# Minibinder variants against flagellar assembly factor FliW

The target was flagellar assembly factor FliW from Acidobacteriota, or possibly one domain of it. Its site spanned largely hydrophobic strands and the surrounding loops and short helices.

Target sequence: MTPEPANPPDFTAESPDGIQVTFPKGLLGFEKLSAFLLFEPKDGYPLKFLQSTENPDVSFICIDPVTVKRDYQVPLTQEEAEALGLEAPEDALILTLVVVPENPQHMTTNLAGPIIINVRTRKGRQIILSSETYPLRCPILLQD

The 65-residue binder had a short strand followed by two helices.

Starting sequence: QKEPIAMTVKVEAADLSKEEVEELILKQLPFFLRMVGLTQEEQARNAERLNREVEKAIAAGLVKQ

Predicted structure:
């Protein structure tokens, strides 16, 4: 009898760069889903995807917001930082969700609802910012 | 109004120009659409659902500054 290695389920078989992230409060509109896999393929910068491990039909394309706003920043309250277990800002990864419409030249990212992930604790949380400061539908590509 | 800010998280500067980043995005996007296993319309629907909830939360006064 050969021992069966304890391999985790492999939703990222094409890439070893996926990490498990827990959203204890979920994402807005998807609050019942807390377990996600963040996939960062080798040549994928600046794009990443976030795949629910609880519902295979729920995935999101994400982007590093520096690509659209070089001075982007996310202020966190103490409650938000504590919920993430975030002791230093350097441990935080910032992502924003991408909408890809029928014409990809019009793709946008939501700078008003960033996702913060603590890379040490693997906890994530969505933060709501003012739409007067950061737009809900920020163009990613230059428009003609 | 708003709760005190305990820390601020910032993006790190990218080494690439905006044009270089845009070229990378357009090159990689078909791969990402195939990876999520959904049509482009389905991806957009889920992302727009989340965006509508963010917009509703802002309107309800849940904004932190």
């Amino acid at each position: 009898m050969t021992p069966e290695p304890a391999n985790p389920p492999d939703f990222t078989a094409e890439s070893p760069d996926g990490i498990q992230v827990t959203f204890p409060k979920g994402l807005l509109g998807f609050e019942k889903l807390s377990a996600f896999l963040l996939f960062e393929p080798k040549d994928g910068y600046p794009l990443k995807f976030l795949q629910s491990t609880e519902n295979p039909d729920v995935s999101f394309i994400c982007i590093d917001p520096v690509t659209v706003k070089r001075d982007y920043q996310v202020p966190l309250t103490q409650e938000e930082a504590e919920a993430l277990g975030l002791e230093a800002p350097e441990d935080a990864l910032i992502l924003t969700l991408v909408v890809v419409p029928e014409n990809p030249q019009h793709m946008t990212t939501n700078l008003a609802g960033p996702i913060i992930i603590n890379v040490r604790t693997r906890k994530g949380r969505q933060i709501i910012l003012s739409s007067e400061t950061y737009p809900l539908r920020c163009p990613i590509l230059l428009q003609d | 109004q708003k709760e005190p800010i305990a820390m601020t998280v910032k993006v790190e500067a990218a080494d690439l120009s905006k044009e270089e980043v845009e070229e990378l995005i357009l090159k990689q996007l078909p791969f990402f659409l195939r990876m999520v296993g959904l049509t482009q319309e389905e991806q957009a629907r889920n992302a727009e659902r989340l965006n509508r909830e963010v917009e509703k939360a802002i309107a309800a006064g849940l904004v932190k500054q």

Each variant was built on and compared with the parent, the best design up to that point. All structures and outcomes were model predictions, and none was tested experimentally.

## F31W and E48R

Given F31W and E48R, the binder was predicted to bind about as well as the parent. In the first helix, W31 traded target P41 for P5 and A6. In the second, R48 kept target V99 but lost the salt bridge to R137. Binder E55 took over that bridge, possibly compensating. The parent was kept.

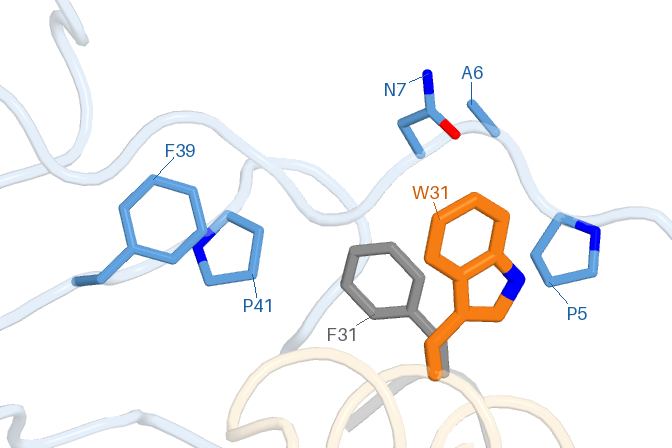
F31W (old side chain gray, new orange) with target P5, A6, F39 and P41 (blue). Dashes in these pictures mark polar contacts in a single prediction; some don't hold up in repeat predictions, and the text doesn't count them.

## L26M and E48Y

Predicted binding after L26M and E48Y was essentially unchanged, so neither was kept. First-helix L26 had rested against target L141, which methionine only grazed. Y48 still touched target V99 without bridging to R137, again suggesting that this charge was dispensable.

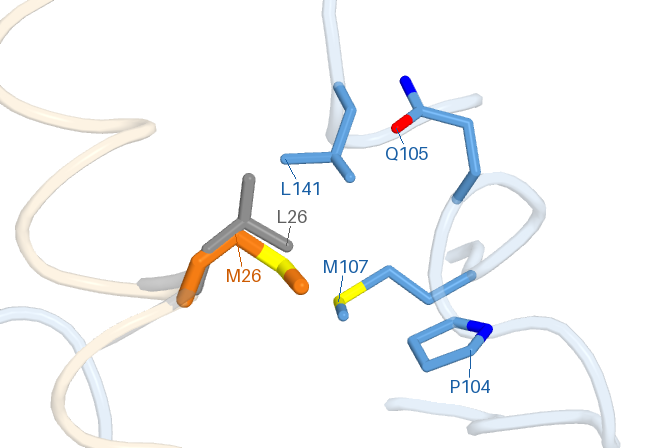
L26M with target P104, M107 and L141.

## M7F

Compared with the parent, M7F produced equivalent modelled binding and was not adopted. This strand residue kept its backbone hydrogen bond to target L76, while its side chain left L76 and reached E87 and A88. Either hydrophobic group seemed to fit.

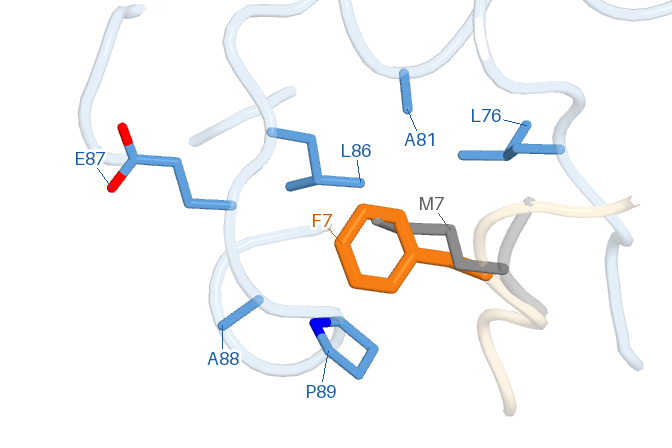
M7F with target L76, A81, L86 and P89.

## A57V and I58Y

With A57V and I58Y, the binder was expected to bind much as before, and the parent stayed. In the second helix, position 57 remained peripheral. Y58 kept target I128 and S131, reached S130 and hydrogen-bonded to the L129 backbone. Binder V54 lost target A112 and G113, perhaps offsetting those gains.

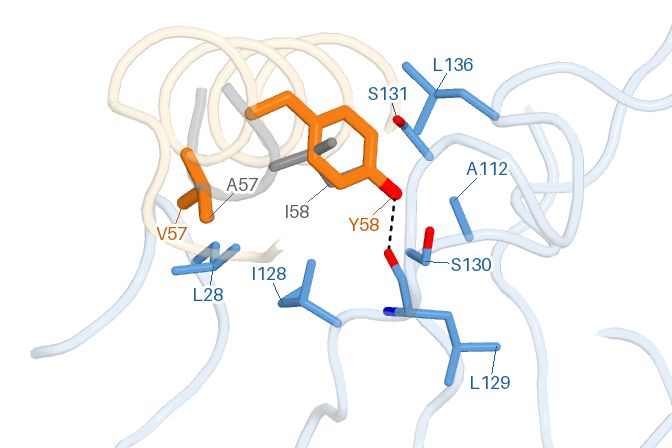
A57V and I58Y with target L28, I128, L129, S130 and S131.

## F32N

After F32N, computed binding was about the same. The first-helix ring had touched target P41, G44, L47, K48 and F49, whereas asparagine reached only P41 and F49. The contacts did not clearly explain this tolerance. The parent retained F32.

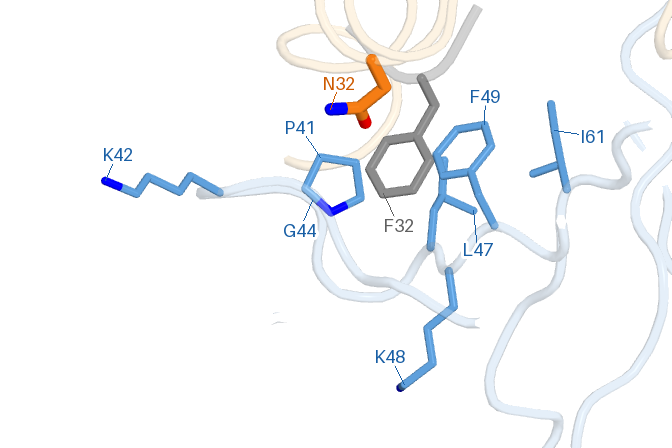
F32N with target P41, G44, L47, K48 and F49.

## E3G and K64N

Relative to the parent, E3G and K64N produced tighter predicted binding, and both terminal-loop replacements were carried forward. N64 kept the backbone pairing with target I128, exchanged a salt bridge to E80 for a hydrogen bond, and added a hydrogen bond to the P75 backbone. G3 largely released target T77, while binder K2 gained a salt bridge to target E80. Glycine's flexibility may have allowed this, but neither replacement was tried alone.

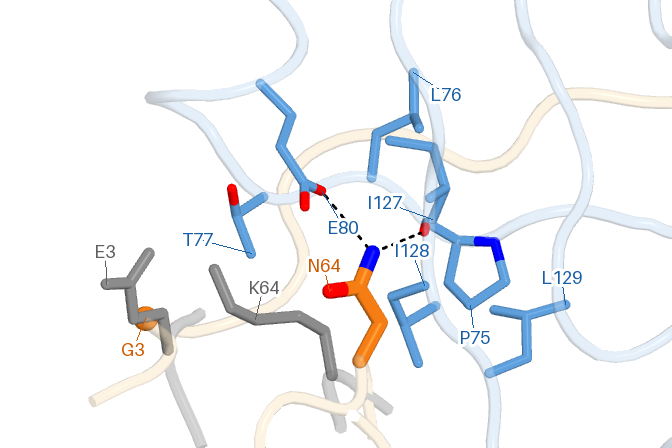
E3G and K64N with target P75, T77, E80 and I128.

## A13L

Given A13L, the binder was predicted to bind worse, so alanine stayed. In the loop after the strand, leucine kept target V66 and added R70, while distant binder L50 lost target F30. The extra bulk may have strained the loop, though the contacts showed no clear cause.

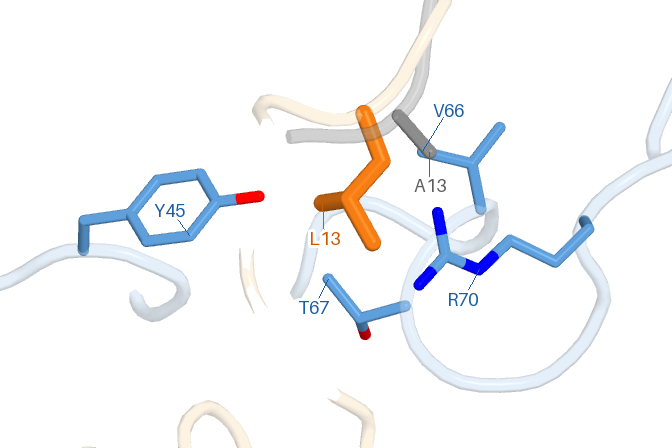
A13L with target Y45, V66, T67 and R70.

## M35Q

Modelled binding after M35Q was effectively unchanged, and methionine was retained. Late in the first helix, M35 had lain against target P9, F11 and F49, while polar glutamine merely brushed F39. That hydrophobic contact apparently contributed little.

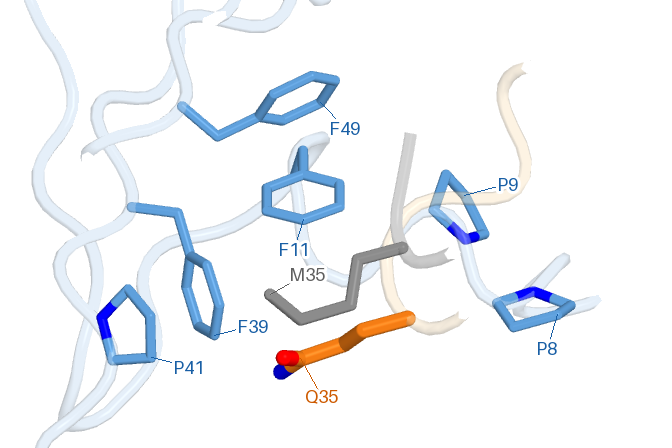
M35Q with target P9, F11, F39 and F49.

## G3Y and Q65L

Against the parent, G3Y and Q65L produced looser predicted binding and were dropped. Y3 settled against target T77 and terminal L65 against target P75, where their predecessors had hardly made contact. However, binder K2 lost its salt bridge to target E80, which may have outweighed the added packing.

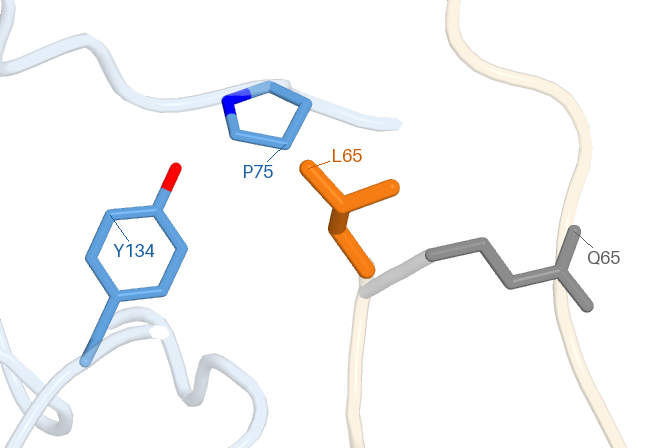
Q65L with target P75 and Y134.

## K10Q and E55V

With K10Q and E55V, the binder was expected to bind about equally well, and neither was adopted. On the strand, Q10 added a hydrogen bond to its existing partner, target Q73. Second-helix V55 touched target L136 as glutamate had. Neither position appeared to need its charge.

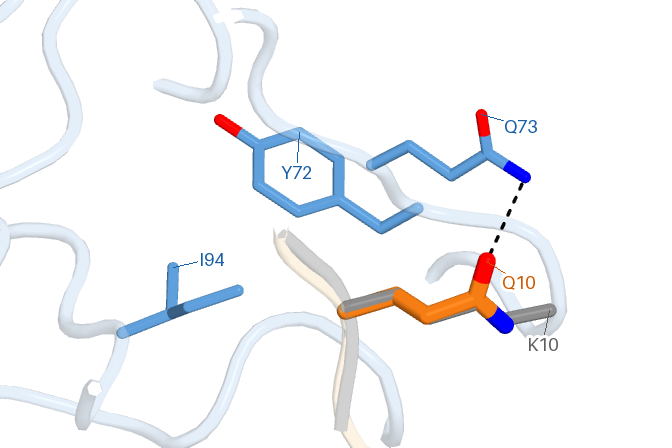
K10Q with target Y72, Q73 and I94.

## G3E and Q43G

Computed binding after G3E and Q43G was reduced, so the parent stayed. Second-helix Q43 had lain against target I61 and V100, but glycine made no lasting contact and generally destabilizes helices. E3 regained target T77 as binder K2 lost its bridge to target E80. Either replacement could have been responsible.

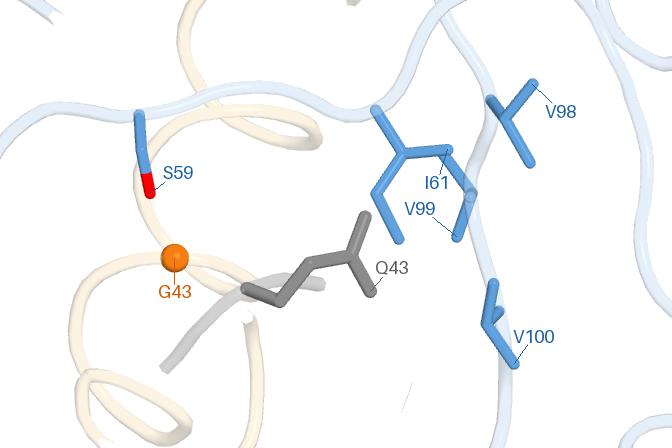
Q43G with target S59, I61, V98 and V100.

## I25V and R49L

Compared with the parent, I25V and R49L gave equivalent predicted binding and were not kept. First-helix V25 preserved contact with target P46 and M107 and added I140. Second-helix L49 lost arginine's hydrogen bond to the target G29 backbone but lay against G29 and F30, plausibly an even trade.

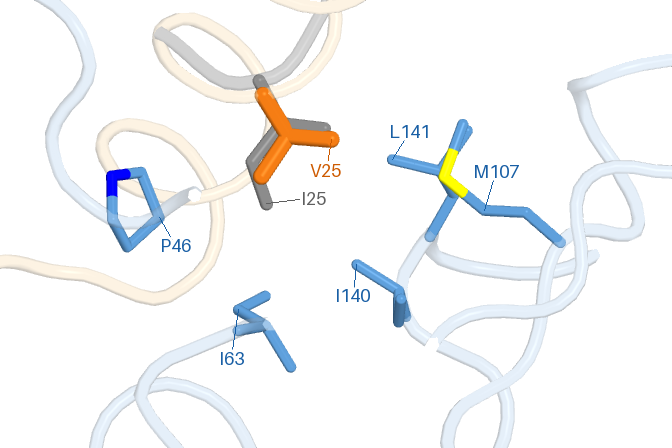
I25V with target P46, M107 and I140.

## A14V and E22D

Given A14V and E22D, the binder was predicted to bind better, and this variant became the parent. In the loop, V14 added target V66 to alanine's contact with Y45. Nearby binder V11 gained target P65, V66 and a backbone hydrogen bond with Y72. First-helix D22 kept target L141 and the hydrogen bond to the L142 backbone, but no longer packed against L142. A better-seated loop was a plausible cause, although the replacements were not separated.

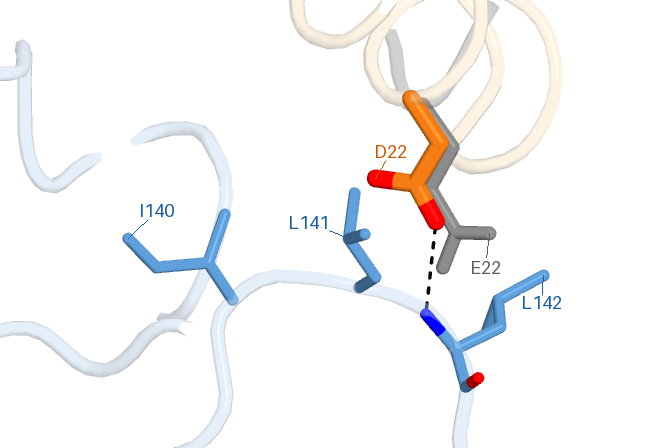
E22D with target I140, L141 and L142.

## F32M and V54F

Modelled binding fell after F32M and V54F, and both were dropped. M32 lost target G44 and K48. Second-helix F54 kept valine's partners, target L28, A112, G113, I128 and L136, and added Q126. Since position 32 had earlier tolerated asparagine, crowding by the new ring seemed the likelier cause, though unproven.

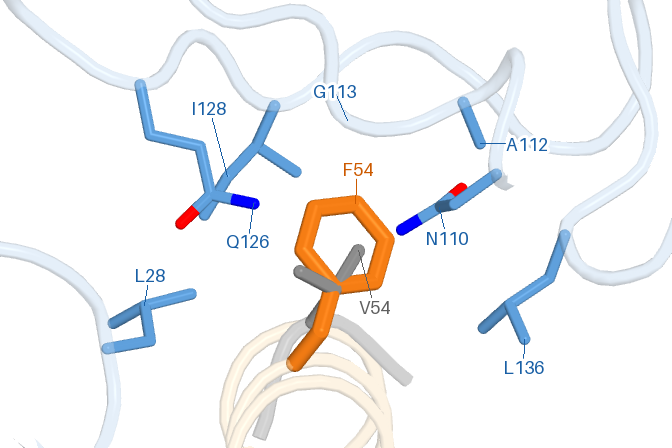
V54F with target L28, A112, G113, Q126, I128 and L136.

## T8W and Q28D

Relative to the parent, T8W and Q28D produced weaker predicted binding, and neither was kept. On the strand, W8 added target V74 to Q73 and P75. First-helix D28 lost glutamine's hydrogen bond to the target D43 backbone. A shorter, negative side chain may have suited that spot poorly, but tryptophan's bulk could also have mattered.

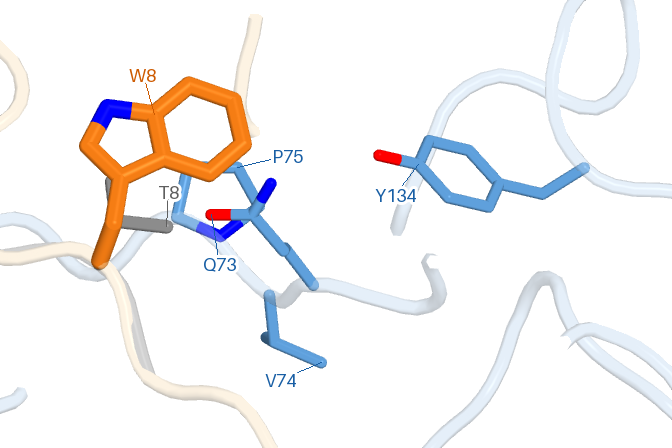
T8W with target Q73, V74, P75 and Y134.

## V36S

With V36S, the binder was expected to bind better, and the replacement was carried forward. At the end of the first helix, serine kept target F49 but released S59. Binder Q43 then hydrogen-bonded to the side chain and backbone of target S59, giving up I61 and V98. The smaller, polar residue may have eased the fit around target S59.

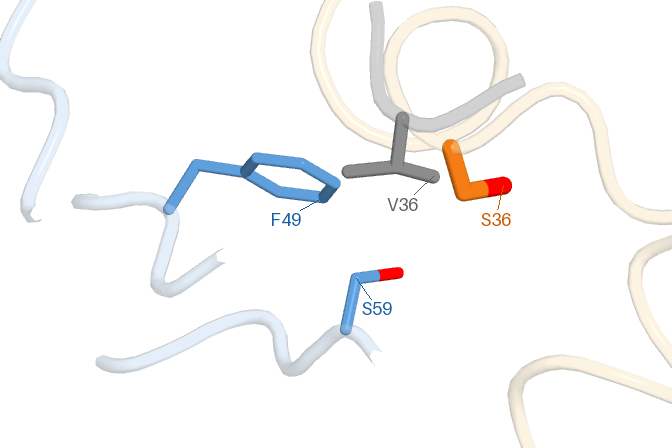
V36S with target F49 and S59.

## Q43T

Predicted binding after Q43T was about the same, and glutamine stayed. The shorter threonine lost the hydrogen bonds to target S59 and only skimmed it. Those bonds were therefore unlikely to be the whole explanation for the gain from V36S.

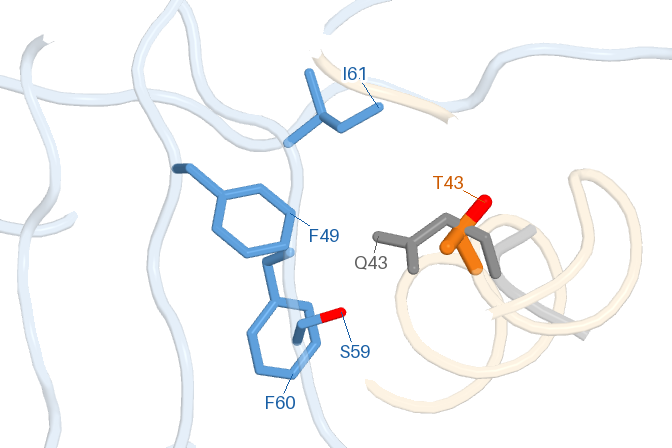
Q43T with target F49, S59, F60 and I61.

## L50M

Compared with the parent, L50M produced equivalent computed binding and was not adopted. In the second helix, methionine kept target L27, F60 and L97 and added F30 and Q126. Leucine apparently already covered this hydrophobic patch adequately.

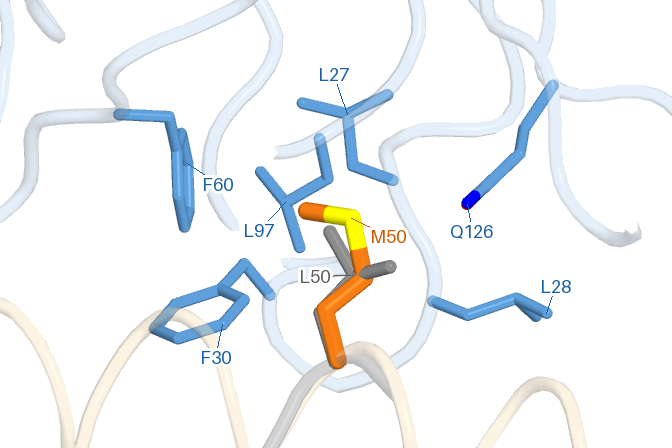
L50M with target L27, F30, F60, L97 and Q126.

## The resulting design

The best design was the V36S variant, which also carried E3G, A14V, E22D and K64N. Its predicted binding was far better than that of the start, and its interface was modelled with confidence.

Final sequence: QKGPIAMTVKVEAVDLSKEEVDELILKQLPFFLRMSGLTQEEQARNAERLNREVEKAIAAGLVNQ

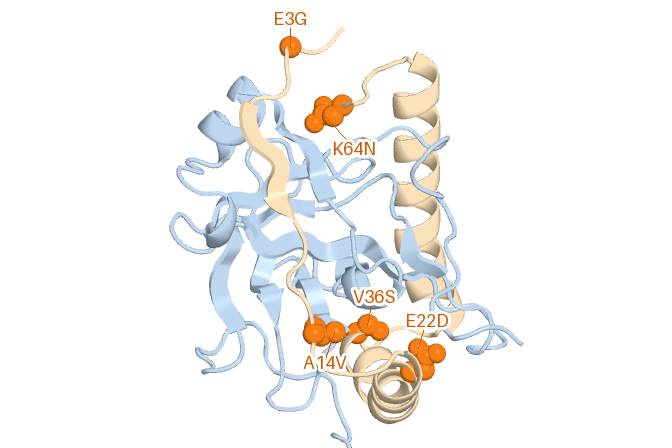
The final complex, with the target pale blue, the binder pale orange and side chains differing from the start as orange spheres.

## What the predictions favored

The favored binder paired its strand backbone with target V74 and L76, with hydrophobic side chains at binder positions 7, 9 and 11. Its helices placed nonpolar I25, L29, L33, L50, V54 and I58 against largely nonpolar target surfaces. Hydrophobic alternatives were tolerated at binder positions 7, 25, 50 and 58, but extra contact alone did not ensure tighter predicted binding.

The predictions preferred a small, polar serine at binder position 36. They also favored two pairs: flexible G3 with hydrogen-bonding N64, and compact, hydrophobic V14 with the shorter acid D22. Binder positions 32, 35 and 48 accepted quite different chemistry.

Leucine at binder position 13 was the clearest thing to avoid. Paired replacements also cautioned, less directly, against large rings at 8 and 54, aspartate at 28, glycine at 43, leucine at 65, and side chains at 3 that came with loss of the salt bridge between binder K2 and target E80.